Side-chain replacements in a minibinder against MmeI

The target is MmeI, a type IIL restriction-modification enzyme from Lactobacillaceae; the sequence used may represent one domain. The site combines helical surfaces with adjoining loops, and the binder has 77 residues.

Target sequence: FVNNHDVKSSLLVPRVTSQNRLYIPMGIVDEQTIISDNAMFVYNAPLWLLGLLESRMHMDWMRAVSGRLKNDYRYSAGLSYNTFPVPPLSKRRKNEIETIVFDILDIREEEPGNIAELYGSPLAEKNPKPMNAHLLAAHRELDEVIDRAYKPDGFKDDSQRLSWLLKMYEEKVQSLGE

Starting binder: NIFKIFLEIFRSFGVEELVDLAVFVQKEWRKAQEKGEEPSSRTQFLFQIVVSLFKELNEEEQEEFSKLYLKKIEKLQ

A model of the two together, with the target as the first chain:
């Protein structure tokens, strides 16, 4: 968690996320917004970082390393945010991510329902509620770009994503220990 | 180096034993979060052992590890 009062825009990351969601519903707030203790800020964050944090890569990392409050994920700076391996990103790749992030934000504003309704509970065992179809399509497009930033051929499933992230994490830890 | 000593001790682990060690680490993270605490240095050390041994697995074993680990942590209470 970064403590910087001079930020112009910040990412809002909820500290608790249902296991029934495909993605963490994150937001952007201006510097004058007062945020409760129920959220983590990422101060002065670029939009491509929002894209990374809203991806299946990040969701799989969070599933692997975050703690739980009962069945819900507990997102924290120490376990979730600070440990997340980030690939090198070219300017072209960052622009691609940001374009799709703008599309996601536009869909959230234009489609009926609040954020909770838009993301739904598609993984619920009983009475699943689907994620908004337009929003899901945009998130899948985002994942295609982000997956290829990690591995040119992309990933076939969540376990392959986690394997790649664990390798990247080990390499980072090894380089710091040397 | 204490890390290398522990790595040698656990190097005989196969995929299932390594998954079990990773699940133990996740359980300790959950206990710490329930108390509003940071993970212990021992727990962080064990996670580093897990990822180092994971790196030594071949690609097929790495994918098996990740699949089993994700499945098991979904079942934890």
């Amino acid at each position: 968690f970064v403590n910087n009062h001079d930020v112009k825009s910040s990412l809002l990351v909820p500290r608790v996320t249902s296991q029934n969601r495909l993605y963490i519903p994150m937001g952007i707030v201006d510097e004058q917004t007062i945020i409760s203790d129920n959220a983590m800020f990422v101060y002065n964050a670029p939009l491509w970082l929002l894209g990374l944090l809203e991806s299946r890569m990040h969701m799989d990392w969070m599933r692997a390393v975050s703690g739980r409050l009962k069945n819900d994920y507990r997102y924290s700076a120490g376990l979730s945010y600070n440990t997340f391996p980030v690939p090198p990103l070219s300017k072209r790749r960052k622009n691609e991510i940001e374009t799709i992030v703008f599309d996601i934000l536009d869909i959230r504003e234009e489609e009926p329902g609040n954020i909770a309704e838009l993301y739904g509970s598609p993984l619920a065992e009983k009475n699943p509620k689907p994620m908004n179809a337009h929003l899901l399509a945009a998130h899948r497009e985002l994942d295609e770009v982000i997956d290829r930033a990690y591995k040119p051929d992309g990933f076939k499933d969540d376990s392959q994503r986690l394997s790649w992230l664990l390798k990247m994490y080990e390499e980072k830890v090894q380089s710091l220990g040397e | 180096n204490i890390f290398k000593i522990f790595l040698e001790i656990f190097r005989s682990f196969g995929v299932e034993e390594l998954v079990d060690l990773a699940v133990f680490v996740q359980k300790e993270w959950r206990k710490a979060q329930e108390k509003g605490e940071e993970p212990s240095s021992r727990t962080q050390f064990l996670f580093q052992i897990v990822v180092s041994l994971f790196k030594e697995l071949n690609e097929e074993e790495q994918e098996e590890f990740s699949k089993l680990y994700l499945k098991k942590i979904e079942k934890l209470q």

Structures and effects on binding all come from computational prediction, and none is measured. Each step modifies the running best and is compared with it. Replacements are made together, so their individual effects remain uncertain. Residues belong to the binder unless assigned to the target.

Step 1. Tyr69Ala, Ile73Phe and Glu74Gln are expected to reduce affinity greatly. No reliable complex is predicted, leaving only the old contacts to interpret. In helix 4, Tyr69 hydrogen-bonds to the backbone of target Ala64, and Glu74 forms a salt bridge with target Arg63. Alanine lacks the hydroxyl and glutamine the charge. The starting design remains the running best.

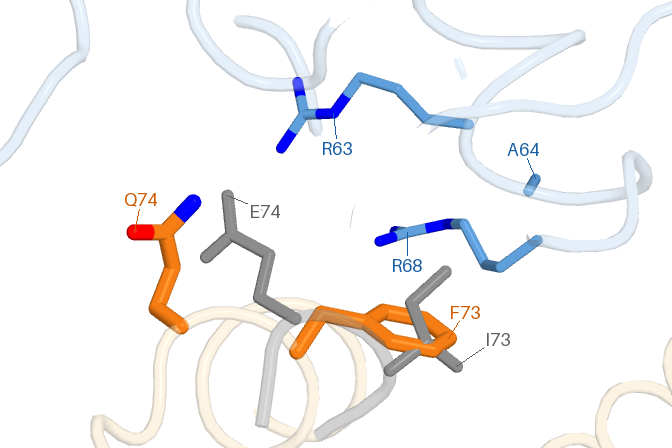
Glu74Gln and Ile73Phe overlaid on the earlier pose near target Arg63, Ala64 and Arg68, with old side chains gray, new ones orange and target residues blue. Only one of the repeated predictions is pictured each time, with dashes for its possible hydrogen bonds; only those that persist from model to model count as bonds in the text.

Step 2. Trp29Phe, Lys35Arg and Ser66Ala are expected to reduce affinity, and the binder's placement becomes uncertain. Trp29 in helix 2 covers target Val65 and Leu79, while Ser66 in helix 4 hydrogen-bonds to target Ser163. A smaller ring and a missing hydroxyl may weaken these contacts; Lys35 has none that persist.

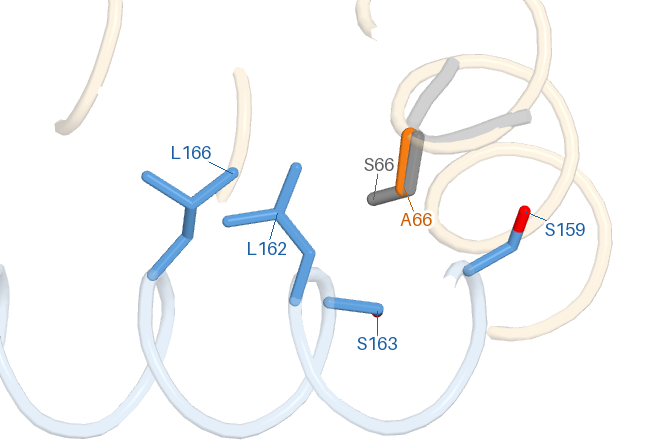
Ser66Ala beside target Ser159, Leu162, Ser163 and Leu166.

Step 3. With Glu63Arg, Phe65Leu and Gln77Glu, affinity is expected to fall sharply, and no dependable pose emerges. Glu63 pairs with target Lys156, which arginine could repel. Leucine offers target Leu166 less surface than Phe65 does, while Gln77 is peripheral.

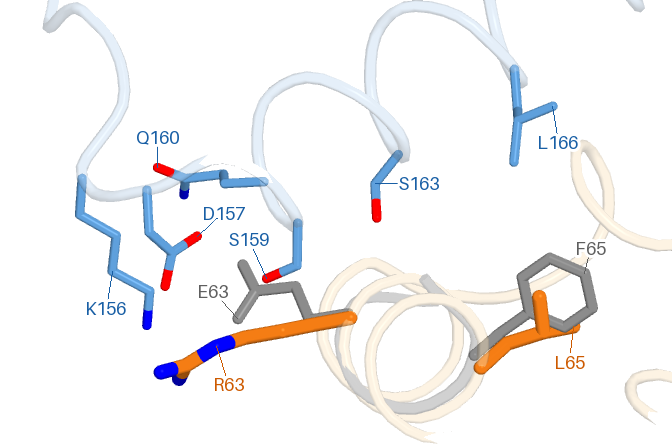
Glu63Arg and Phe65Leu overlaid on the earlier pose near target Lys156, Gln160 and Leu166.

Step 4. A large reduction in affinity is expected from Phe47Tyr, Ser66Val and Tyr69Val. The complex is unresolved, but neither valine can supply the side-chain hydrogen bonds to target Ser163 and Ala64. Tyr47 also adds a hydroxyl where helix 3 meets target Tyr169.

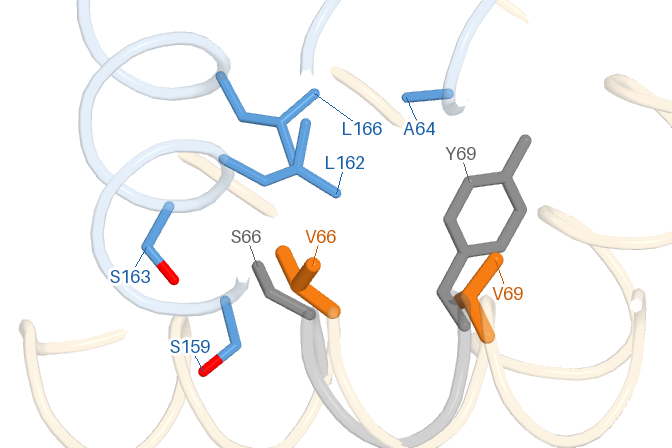
Ser66Val and Tyr69Val overlaid on the earlier pose near target Ala64, Leu162 and Ser163.

Step 5. Trp29Ser, Gln48Leu, Val51Tyr and Ile73Lys are expected to reduce affinity substantially, with no trustworthy placement. Serine removes the ring covering target Val65 and Leu79. Tyrosine may be too bulky where Val51 rests against target Tyr169 and Glu170, and Lys73 brings positive charge near target arginines.

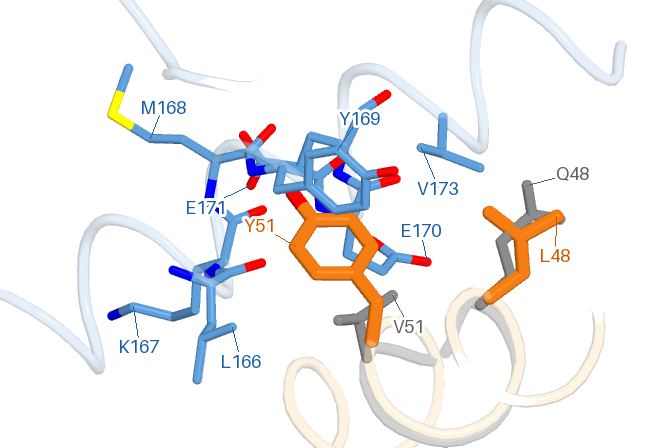
Val51Tyr and Gln48Leu overlaid on the earlier pose near target Tyr169, Glu170 and Val173.

Step 6. For Gln26Thr, Gln33Tyr and Glu63His, the expected loss of affinity is large and the pose uncertain. Gln26 hydrogen-bonds to the backbone of target Ala64 and Ser66, and Gln33 to that of target Arg74. Threonine and tyrosine may fit these helix 2 positions less well than amides do.

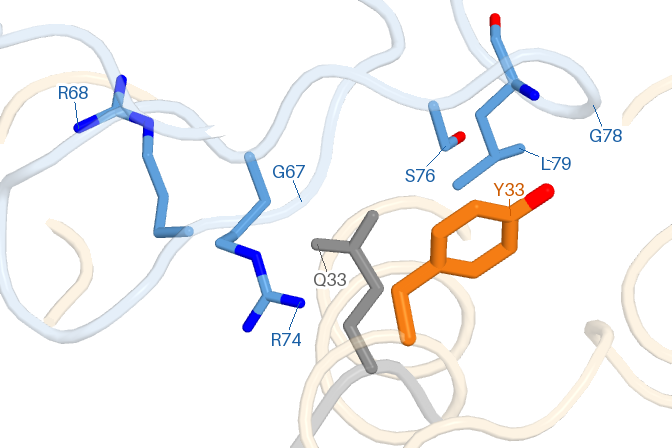
Gln33Tyr overlaid on the earlier pose near target Gly67, Arg68 and Arg74.

Step 7. Gln33Leu, Gln48Phe, Phe54Met and Phe65Ala are expected to reduce affinity markedly. No credible complex results. Leu33 has no side-chain hydrogen-bonding group, and losing both Phe54 and Phe65 probably strips hydrophobic cover from target Leu166.

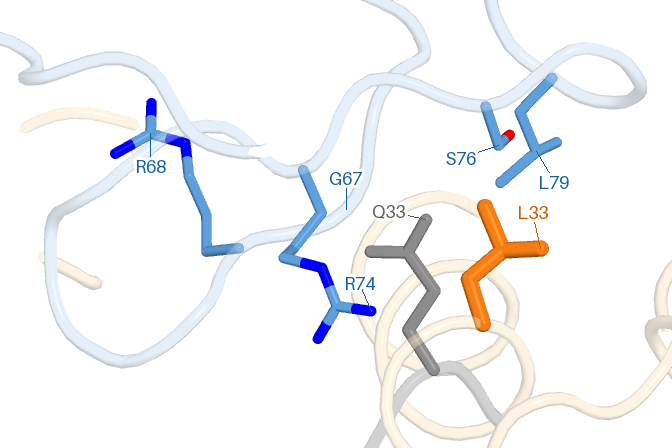
Gln33Leu overlaid on the earlier pose near target Gly67, Arg68 and Arg74.

Step 8. Affinity is expected to drop steeply with Trp29Ala, Arg30Tyr and Lys55Leu, and the binding mode is undefined. Alanine gives up the Trp29 ring, a plausible cause. The other replacements remove Arg30's like-charge approach to target Arg68 and Lys55's salt bridges to target Glu170 and Glu171.

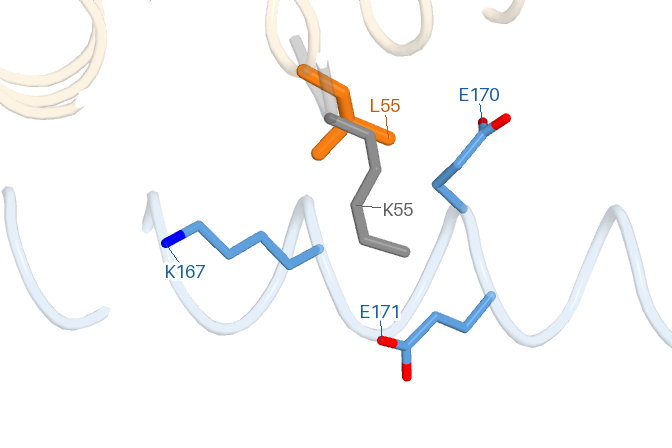
Lys55Leu beside target Lys167, Glu170 and Glu171.

Step 9. Gln33Arg, Phe47Ser and Lys55Ile are expected to reduce affinity considerably, without a settled pose. Arg33 would bring positive charge toward target Arg68 and Arg74, and serine cannot reproduce the aromatic contact of Phe47 with target Tyr169.

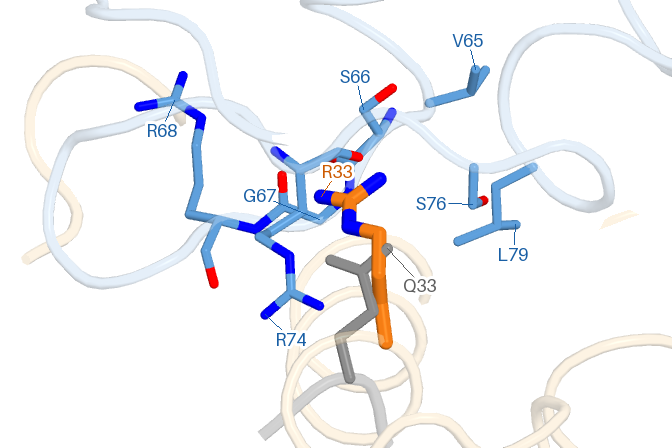
Gln33Arg overlaid on the earlier pose near target Gly67, Arg68 and Arg74.

Step 10. Gln33Asn, Lys55Val and Glu63Gln are expected to enhance affinity greatly, and become part of the running best. The shorter Asn33 hydrogen-bonds to the backbone of target Arg68 instead of Arg74, perhaps suiting this loop better. Val55 still touches target Lys167 and Glu170, Gln63 touches target Gln160, and Phe47 reaches target Val65. The salt bridges from positions 55 and 63 disappear, so they seem dispensable.

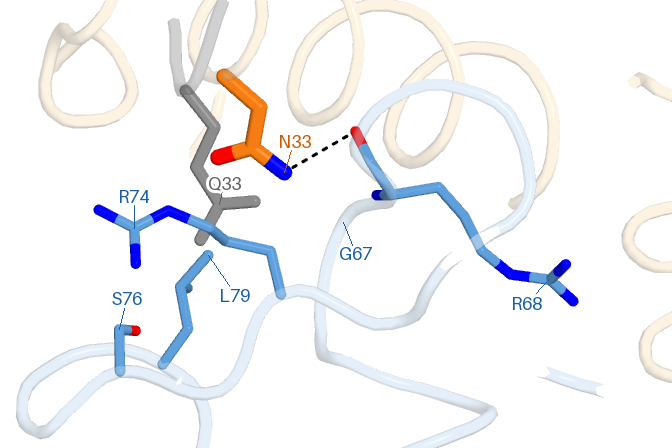
Gln33Asn beside target Gly67, Arg68 and Arg74.

Step 11. Asn33Asp, Gln62Phe and Tyr69Trp are expected to reduce affinity severely, and the model no longer places the binder reliably. Aspartate cannot donate a side-chain hydrogen bond to the backbone of target Arg68, and tryptophan lacks the hydroxyl suited to target Ala64. Phe62 adds bulk near target Ser163.

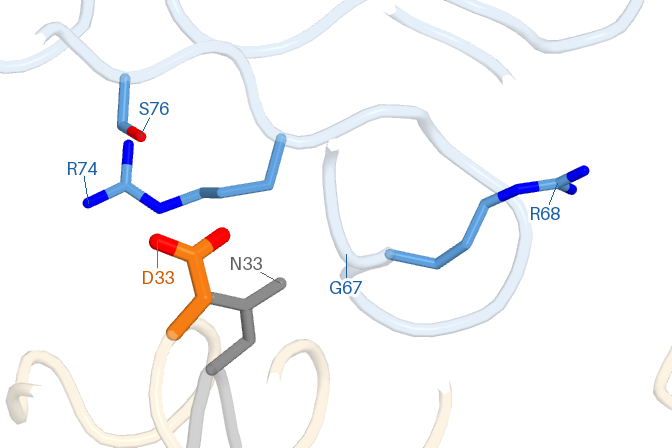
Asn33Asp overlaid on the earlier pose near target Gly67, Arg68 and Arg74.

Step 12. Gln48Met, Val51Ala and Ile73Thr are expected to reduce affinity. Met48 contacts target Tyr169 and Val173 but loses the Gln48 hydrogen bond to that tyrosine. Ala51 keeps its neighbors with less surface, and Thr73 stays marginal. Farther away, Asn33 releases target Gly67 and Arg68, which may contribute.

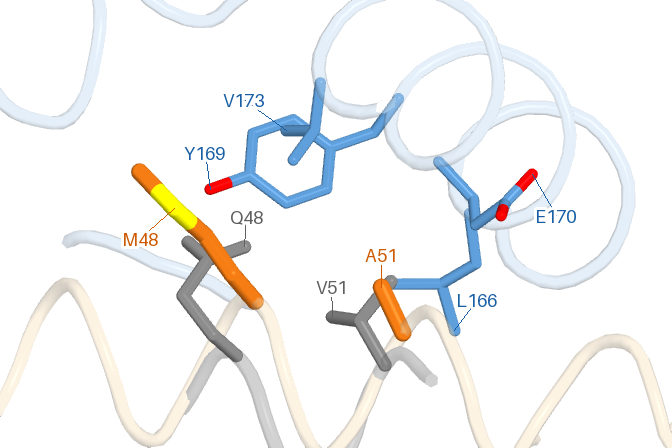
Val51Ala and Gln48Met beside target Tyr169, Glu170 and Val173.

Step 13. An enhancement of affinity is expected from Arg30Gln, Lys67Gln and Glu74Asp, which are carried forward. Gln30 touches target Arg68 without like-charge repulsion, and Gln67 settles against target Ser159. Asp74 retains the salt bridge to target Arg63 but loses the one Glu74 makes with target Arg68 in the step 10 design. That arginine instead hydrogen-bonds to the Ile73 backbone. With Gln26 also losing its bond to target Ala64, the contacts explain the gain only partly.

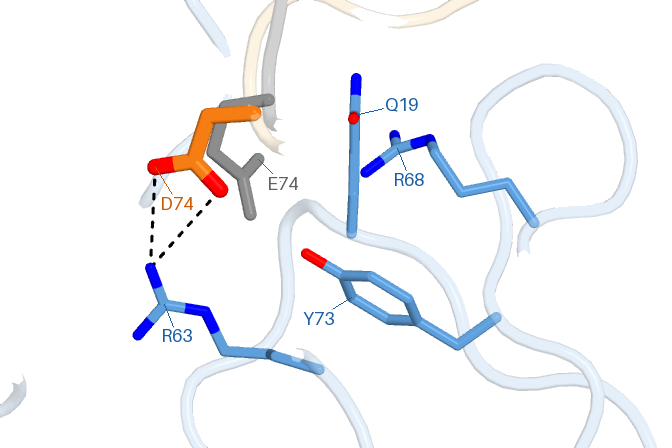
Glu74Asp beside target Arg63 and Arg68.

Step 14. Ile9Lys, Gln26Asn, Gln30Arg and Gln67Lys are expected to enhance affinity, giving a new running best. Asn26 restores the hydrogen bond to the backbone of target Ala64, and Asp74 now pairs with both target Arg63 and Arg68. Lys9 lies away from the interface, and Gln48 loses target Tyr169. Positions 30 and 67 revert, so neither glutamine appears necessary.

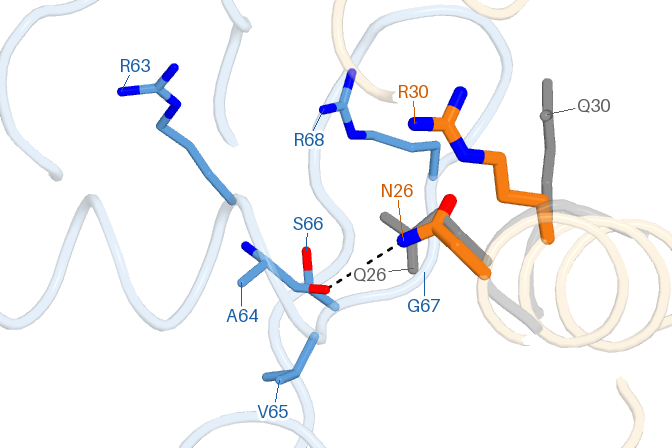
Gln26Asn and Gln30Arg beside target Arg63, Ala64 and Arg68.

Step 15. Trp29Phe, Asn33Leu, Val55Lys and Tyr69Leu are expected to reduce affinity strongly. Phe29 still meets target Val65 and Leu79, and Lys55 recovers its salt bridges to target Glu170 and Glu171. However, Leu33 and Leu69 forfeit the hydrogen bonds to the backbone of target Arg68 and Ala64, which may matter more.

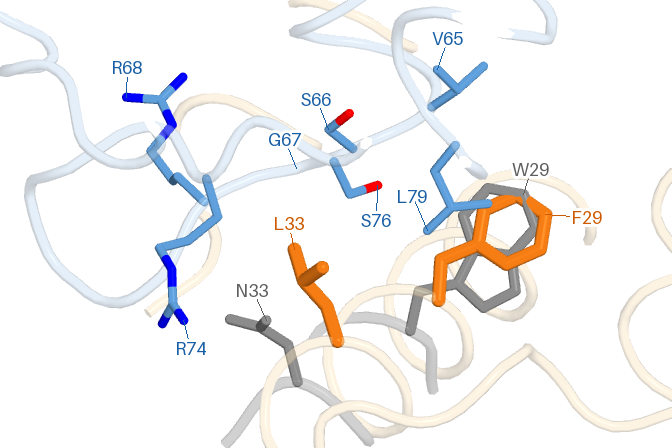
Asn33Leu and Trp29Phe beside target Val65, Arg68, Arg74 and Leu79.

Step 16. Ile5Glu, Leu7Lys and Val55Phe are expected to leave affinity essentially unchanged, and are not retained. Positions 5 and 7 in helix 1 make no lasting contact with the target. Phe55 extends to target Glu171, and Gln48 regains target Tyr169, without evident benefit.

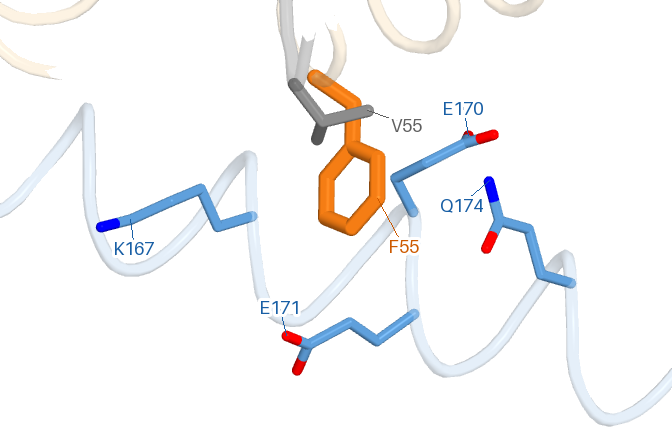
Val55Phe beside target Lys167, Glu170 and Glu171.

The best design overall comes from step 14. It carries Ile9Lys, Gln26Asn, Gln33Asn, Lys55Val, Glu63Gln and Glu74Asp, has a confidently predicted interface, and is expected to bind far more strongly than the starting design.

Final binder: NIFKIFLEKFRSFGVEELVDLAVFVNKEWRKANEKGEEPSSRTQFLFQIVVSLFVELNEEEQQEFSKLYLKKIDKLQ

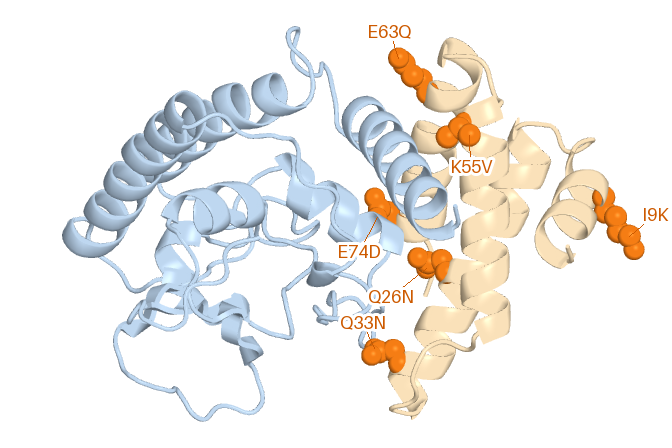
The final complex, with the target pale blue, the binder pale orange and side chains differing from the start as orange spheres.

Although no replacement is tested alone, the predictions favor hydrogen bonds to the target backbone: Asn26 and Tyr69 to Ala64, and Asn33 to Arg68. They also favor a small hydroxyl, Ser66, against target Ser163 and an acid at position 74 facing target Arg63 and Arg68. Hydrophobic contact comes from Trp29 over target Val65 and Leu79, Phe47 and Val51 against target Tyr169, and Phe54 and Phe65 around target Leu166. Position 55 accepts valine or phenylalanine and needs no salt bridge. The predictions disfavor combinations that shrink the aromatic residues at 29, 47, 54 or 65, replace Ser66 or Tyr69, or put a charged or hydrophobic side chain at position 33.